Q: The target is a DUF2949 domain-containing protein from Cyanophyceae, possibly just one domain of it, and the binder is a nanobody.

Target sequence: MTTSQGQEIMEFNLQVTELGRFLQEELTISPAEISLVMQKQEELKAPIPMLLWQYGLVSRSRLDHLFDWLESQN

Starting design: QVQLVESGGGLVQAGGSLRLSCAASGFTFGDYVTHWYRQAPGKEREWVAAIMTSGEGAHYADSVKGRFTISRDNAKNTVYLQMNSLKPEDTAVYYCNVFEQIGRGQTESYWGQGTQVTVSS

Modelled complex:
């Protein structure tokens, strides 16, 4: 499957991961908006936090927090 | 109306350096992000780096961290990509791309024409 396990896992994992839960629960980002960002990430390959800001889904101040949060989860 | 012009590409030996420029014109003040992308023949486009115009926060792909530096001169409306310790795998057409946030779920996007970087061994 070329939407291979890696591709499916990335899209699925974002929505059910700690990041995805944070986006939905704390930042009130809808599943549809997450799907938009995942589609654009596949197309543009840019970091998820930058895409979130580009589409107006997170504030400028939260952008740096998100990058810090991602570093702490890895 | 934003227009983007890349420059600074060329042929350089491995280990060398180049500085790319992305000069914007017709730009209105606001929050936006400038990206550098690159694409080698027959390969998928690869994201390289990004910087915000009104702030800070440079971010890089793992393949270029420590070698490339993105920066901005707000007075000239120009974003730079300083590329050091160049390798043959850095050979590509480099594009600058600007995304301007205009609302929730809405953006304006602009692309430059690209500048060729060729790194010989």
């Amino acid at each position: 499957m070329t939407t291979s396990q890696g591709q499916e896992i990335m899209e699925f994992n974002l929505q059910v991961t700690e990041l995805g839960r944070f986006l939905q629960e704390e930042l009130t980002i809808s599943p549809a908006e997450i799907s938009l960002v995942m589609q654009k990430q596949e197309e543009l390959k840019a970091p998820i936090p930058m895409l979130l800001w580009q589409y107006g889904l997170v504030s400028r101040s939260r952008l740096d927090h998100l990058f810090d949060w991602l570093e702490s989860q890895n | 109306q934003v227009q983007l012009v890349e420059s600074g590409g060329g042929l350089v030996q491995a280990g060398g350096s180049l500085r790319l420029s992305c000069a914007a014109s017709g730009f209105t003040f606001g929050d936006y992000v400038t990206h550098w992308y690159r694409q080698a023949p027959g390969k998928e486009r690869e994201w390289v780096a990004a910087i915000m115009t009104s702030g800070e926060g440079a971010h890089y792909a793992d393949s270029v961290k420590g070698r490339f530096t993105i920066s901005r001169d707000n007075a000239k409306n120009t974003v730079y990509l300083q590329m050091n310790s160049l390798k043959p795998e850095d050979t590509a057409v480099y594009y600058c791309n600007v995304f301007e946030q205009i609302g929730r779920g809405q953006t304006e996007s602009y692309w430059g024409q690209g500048t060729q970087v060729t790194v010989s061994s």

How does the nanobody sit?

A: Numbering runs sequentially along each chain, with no antibody scheme. CDR1 lies over target M50, W53 and Q54, while CDR2 reaches target W53, R60, L63 and F67. CDR3 runs along target Q54 to L57, and the framework meets the target's E43 to P47 stretch. All structures are computed, and every verdict on binding comes from a prediction rather than a measurement.

Q: The starting design is our first template. What about F to A at position 99 and T to A at position 107? In CDR3, F99 rests on target L44 and Q54, and T107 on target Y55.

A: This mutant is predicted to stabilize the complex and becomes the template. A99 keeps only target Q54, while A107 touches both Q54 and Y55. Smaller side chains may let the loop settle closer.

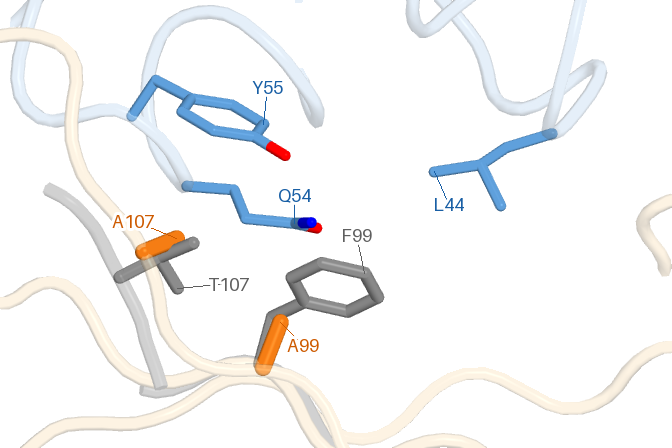
F to A at 99 and T to A at 107 near target L44, Q54 and Y55, with old side chains gray, new ones orange and target residues blue. Each close-up shows one of several predicted models, with close polar atoms joined by dashes; some don't hold up in repeat predictions, and the text doesn't count them.

Q: Take T to V at position 53, E to D at 56 and Q to R at 101. T53 has no steady contact, E56 now only grazes target R60, and Q101 hydrogen-bonds to the target's W53 backbone and touches G56.

A: Predicted affinity increases, and all three swaps enter the template. D56 forms a salt bridge with target R60. R101 hydrogen-bonds to the backbones of target W53 and V58, probably helped by its reach and extra donors. V53 makes no steady contact, but the swaps' contributions cannot be separated.

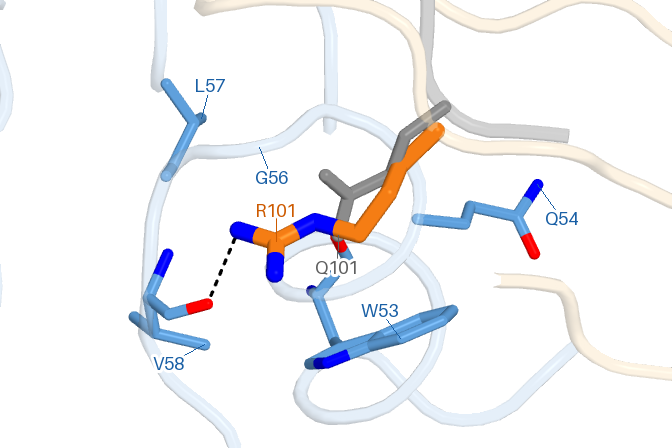
Q to R at 101 beside target W53, Q54, G56 and V58.

Q: And Y to T at position 32 with M to S at 52? Y32 brushes target W53, while M52 in CDR2 nestles among target M50, W53, R60 and L63.

A: The mutant comes out behind in the prediction. S52 only skims target M50 and L63, and the binder's polar bonds to target R60 disappear. Serine is probably too small and polar for this largely hydrophobic patch.

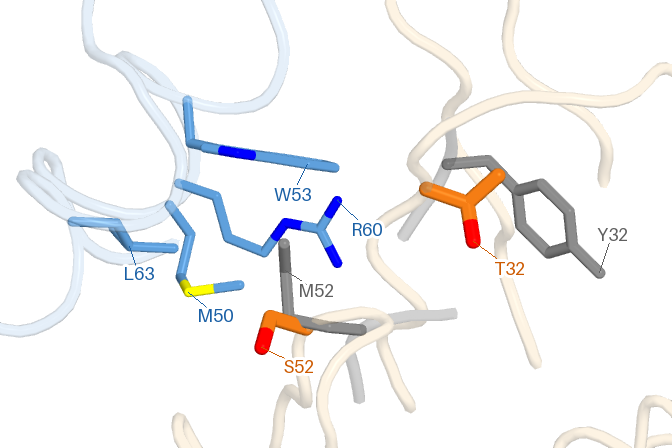
M to S at 52 and Y to T at 32, with target M50, W53, R60 and L63.

Q: What of Y to I at position 32 and A to T at 107? The tyrosine grazes target W53, and the alanine lies against target Y55.

A: Predicted affinity is essentially unchanged, so the template stays. T107 adds a hydrogen bond to the target's Q54 backbone, without evident benefit. Restoring threonine at little cost hints that position 99 mattered more in the first mutant.

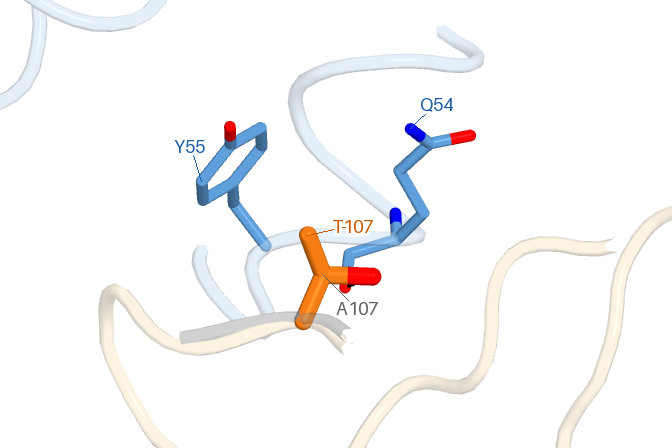
A to T at 107 beside target Q54 and Y55.

Q: Consider D to F at position 31 and M to Q at 52. D31 leans on target W53, and M52 fills the hydrophobic patch.

A: These swaps are predicted to destabilize the complex greatly. F31 finds no steady partner, and Q52 keeps target M50 and L63 but loses W53 and R60. Both positions thus let go of the tryptophan, a likely cause.

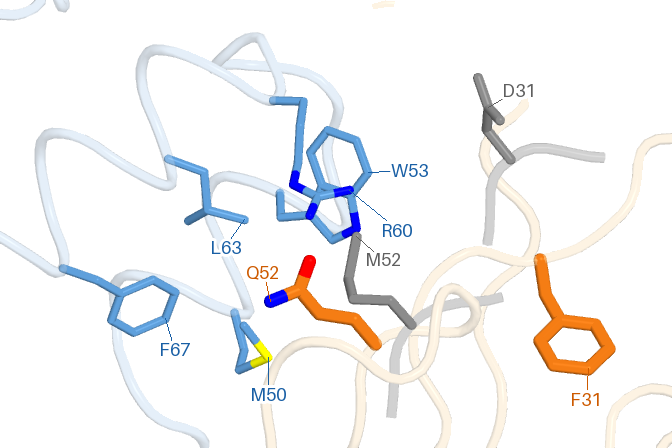
M to Q at 52 and D to F at 31, with target M50, W53, R60 and L63.

Q: Suppose M to S at position 52, in that patch, comes with Q to T at 106, which hardly reaches target Q54 and Y55.

A: Predicted affinity decreases. T106 is just as peripheral, while S52 merely brushes target M50 and W53, so lost methionine packing is the likelier explanation.

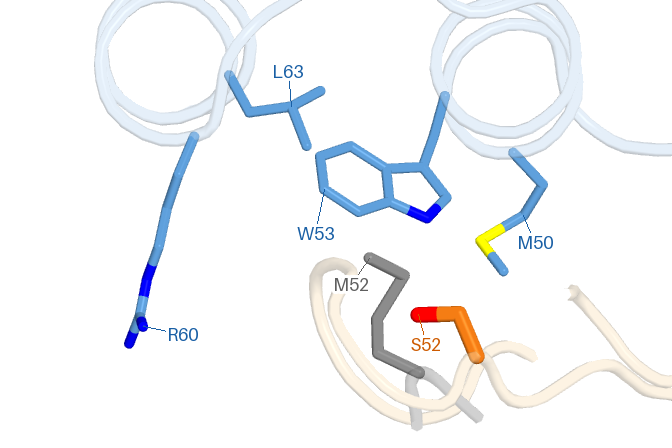
M to S at 52 among target M50, W53, R60 and L63.

Q: How about Y to W at position 32, R to Y at 104 and A to I at 107? Y32 skims target W53, R104 in CDR3 pairs with target E33 and rests on L57, and A107 touches target Y55.

A: In the prediction, this mutant falls behind. Y104 hydrogen-bonds to target E33 but cannot pair charges with it, and D56 loses its salt bridge to target R60. The other swaps keep similar contacts, so weaker electrostatics may be responsible.

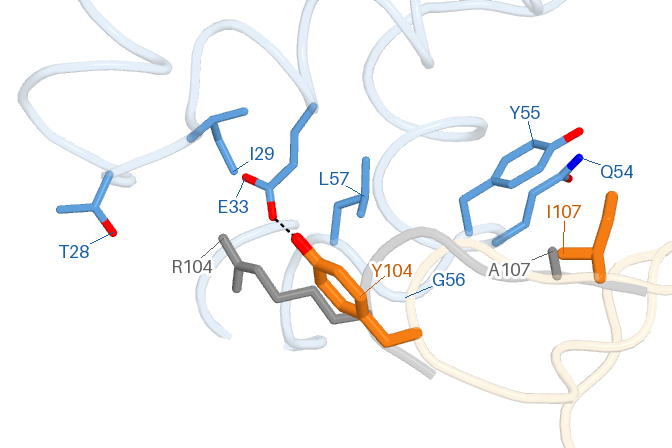
R to Y at 104 and A to I at 107, near target E33, Y55 and L57.

Q: What follows from Y to F at position 32, G to M at 57 and E to D at 100? The old residues make only glancing contact with target W53, R60 and Q54, respectively.

A: The combination is predicted to destabilize the complex. M57 reaches target F67, but M52 and D56 lose their hold on target R60, and R101 loses its bond to the target's W53 backbone. Those losses may outweigh the gain.

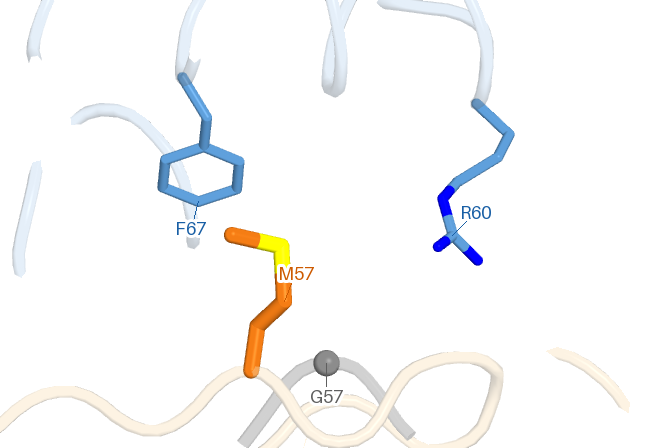
G to M at 57 with target R60 and F67.

Q: And M to P at position 52 with R to W at 104? The methionine sits in the patch around target W53, and the arginine pairs with target E33.

A: Predicted affinity drops. P52 retains target M50 and W53 but not R60 or L63, and W104 trades the salt bridge for a hydrogen bond and packing. Either change could contribute, and proline may also strain CDR2.

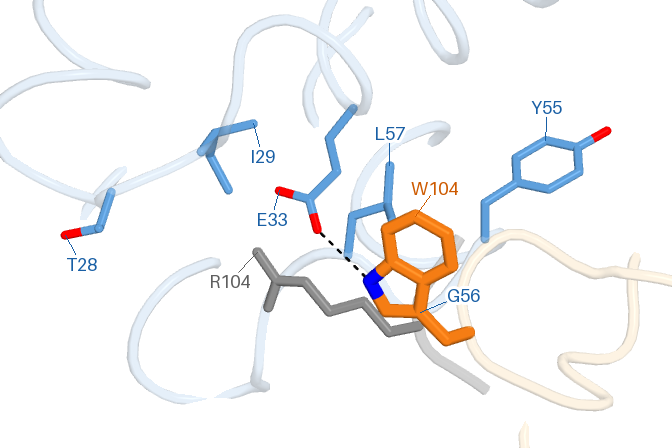
R to W at 104 near target E33, Y55 and L57.

Q: Take R to Y at position 104 and G to P at 105. R104 holds target E33 and L57, and G105 makes a backbone hydrogen bond with target Y55.

A: The mutant trails the template in the prediction. Y104 only grazes target Y55, and P105 has no steady contact. Proline lacks a backbone NH and restricts the loop's shape, which could explain the detachment.

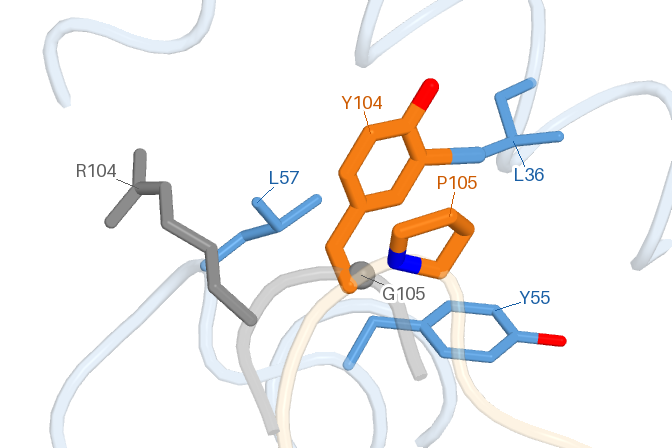
R to Y at 104 and G to P at 105 near target L36, Y55 and L57, with the old binder overlaid on the new pose.

Q: What about D to N at position 31, M to S at 52 and D to E at 56? D31 touches target W53, M52 occupies the patch, and D56 pairs with target R60.

A: Predicted affinity decreases sharply. E56 preserves the salt bridge, but N31 scarcely meets target W53 and S52 only grazes target R60. The vacated patch is the likely problem.

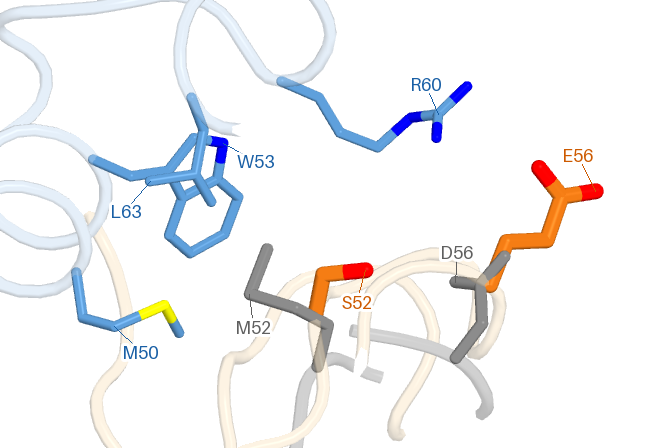
M to S at 52 and D to E at 56, with target M50, W53, R60 and L63.

Q: Consider H to Q at position 35 and R to S at 104. H35 in CDR1 hydrogen-bonds to target Q54, and R104 pairs with target E33.

A: This pair comes out behind in the prediction. Both polar links vanish, and M52 slips off target M50. Glutamine may not reproduce the geometry of the histidine's bond, though either swap could be responsible.

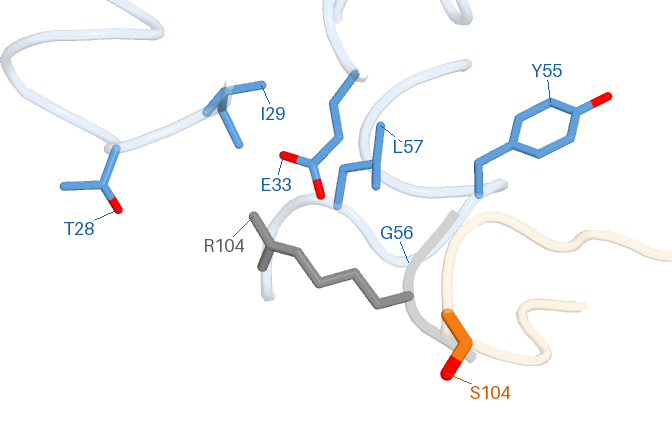
R to S at 104 near target E33, Y55 and L57.

Q: How does M to S at position 52 fare with Q to D at 106? M52 fills the patch, and Q106 skirts target Q54 and Y55.

A: It is predicted to destabilize the complex severely. S52 all but leaves the patch, and S54 and D56 lose their bonds to target R60, although D31 gains one. D106 stays marginal, so the contacts don't readily explain why this is worse than the threonine pairing.

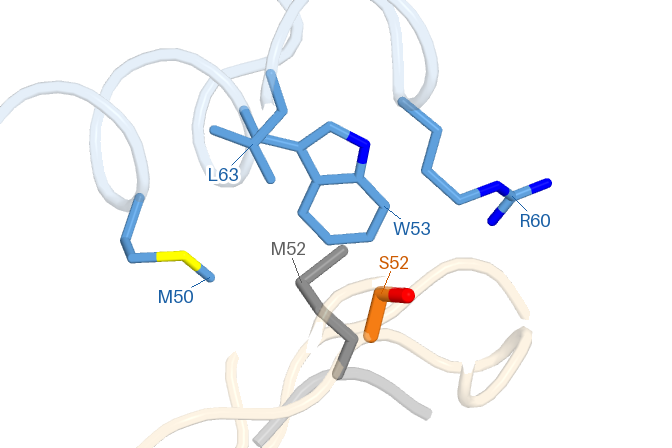
M to S at 52 facing target M50, W53, R60 and L63.

Q: And D to E at position 56 with R to S at 101? D56 pairs with target R60, and R101 bonds to the backbones of target W53 and V58.

A: The prediction is about level, and the template stays. Those links go, but S101 forms a backbone hydrogen bond with target Q54, and D31 forms one with target W53. These replacements may compensate.

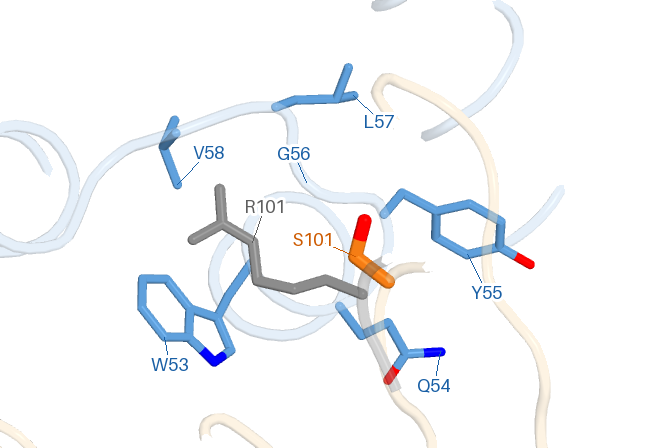
R to S at 101 along target W53 to V58.

Q: What of Y to I at position 32, at the edge of target W53, with M to S at 52 in the patch?

A: The mutant comes out far behind in the prediction. S52 keeps only target W53, and S54 loses its bond to target R60. Since I32 was tolerated earlier, suspicion falls mainly on the serine.

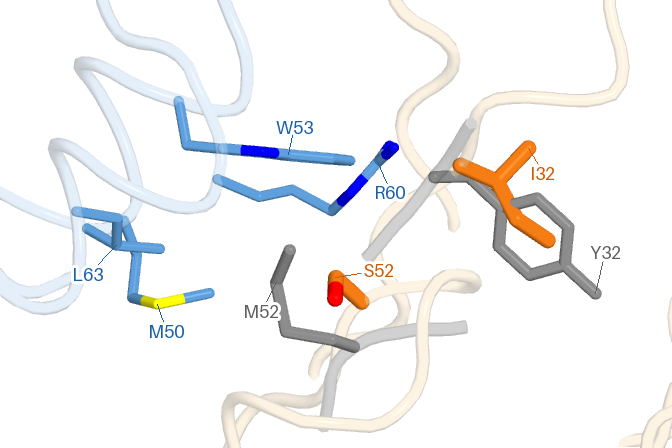
M to S at 52 and Y to I at 32, with target M50, W53, R60 and L63.

Q: Suppose we take A to Y at position 99 and Q to N at 106. A99 touches target Q54, and Q106 lightly brushes target Q54 and Y55.

A: Predicted affinity falls. Y99 adds contacts with target L44 and Y55, yet R101 loses its bond to the target's V58 backbone. As with the original phenylalanine, a ring here may crowd the loop.

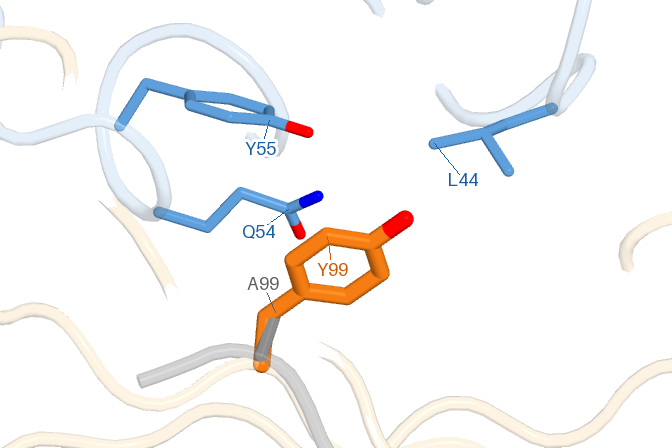
A to Y at 99 among target L44, Q54 and Y55.

Q: What about G to Y at position 57 and H to I at 59? In CDR2, G57 hardly reaches target R60, and H59 rests on target F67.

A: This mutant comes out ahead in the prediction and becomes the template. Y57 lies against target L63, D64 and F67 and hydrogen-bonds to D64, while I59 covers target P47, M50 and F67. The wider hydrophobic coverage probably outweighs the contacts that M52 and S54 lose with target R60. The earlier mutant with M57 reached only target F67 from that position.

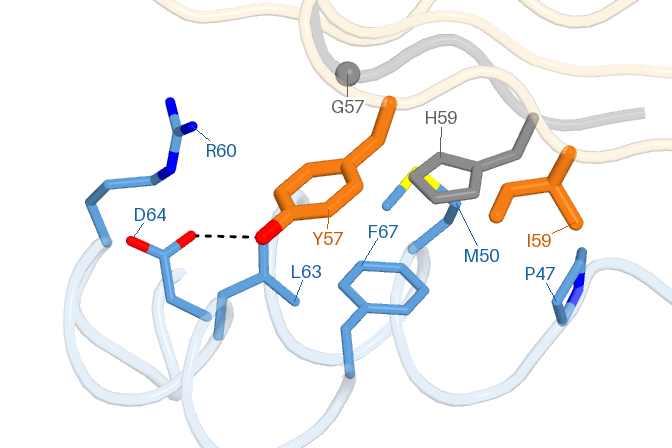
G to Y at 57 and H to I at 59, with target P47, M50, L63, D64 and F67.

Q: And V to L at position 33 with R to S at 104? Binder V33 touches target M50, and R104 holds target E33 and L57.

A: Predicted affinity holds roughly steady, so the template is kept. L33 adds contact with target Q54, while S104 gives up the salt bridge. Either the leucine compensates or that bridge matters less than earlier mutants suggested.

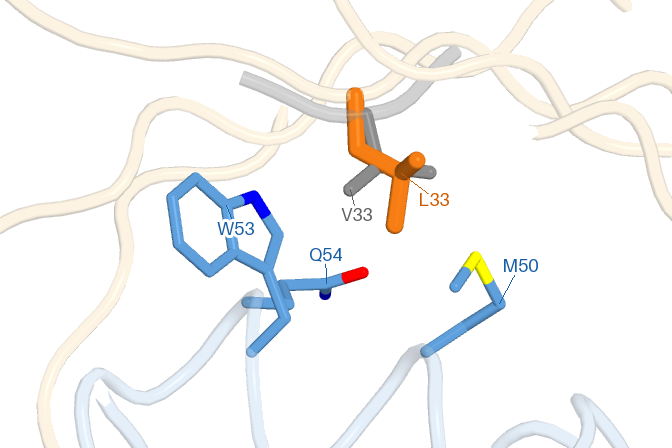
V to L at 33 beside target M50, W53 and Q54.

Q: Which design is best overall?

A: The template carrying V53, D56, Y57, I59, A99, R101 and A107, which comes out far ahead of the start and has a confidently predicted interface.

Final design: QVQLVESGGGLVQAGGSLRLSCAASGFTFGDYVTHWYRQAPGKEREWVAAIMVSGDYAIYADSVKGRFTISRDNAKNTVYLQMNSLKPEDTAVYYCNVAERIGRGQAESYWGQGTQVTVSS

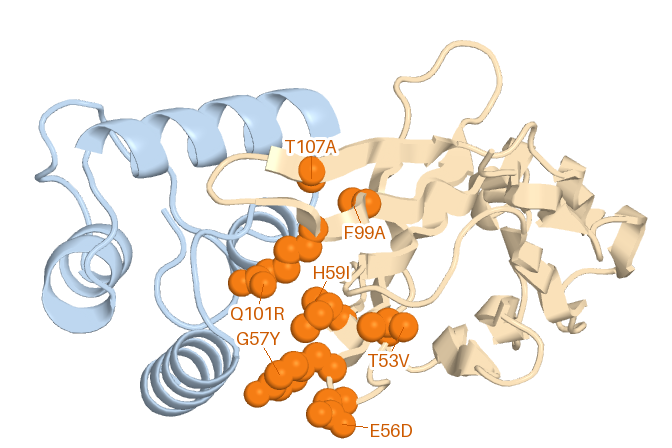
The final complex, with the target pale blue, the binder pale orange and side chains that differ from the start as orange spheres.

Q: What does this target want from a binder?

A: The predictions favor hydrophobic coverage of target P47, M50, W53, L63 and F67, supplied by binder M52, Y57 and I59, with the tyrosine also bonding to target D64. Every mutant replacing M52 falls behind, though none changes it alone. Around that core, they favor keeping D31 against target W53, H35 bonded to target Q54, and framework Y37 and W47 along the target's L44 to P47 loop.

In CDR3, they favor a small residue at 99, glycine at 105 and hydrogen bonds from 101 to the target backbone. An acid at 56 suits target R60 and arginine at 104 suits target E33, although each salt bridge can be lost in some combinations without predicted cost. They disfavor serine, glutamine or proline at 52, aromatic rings at 99 or 104, and proline at 105.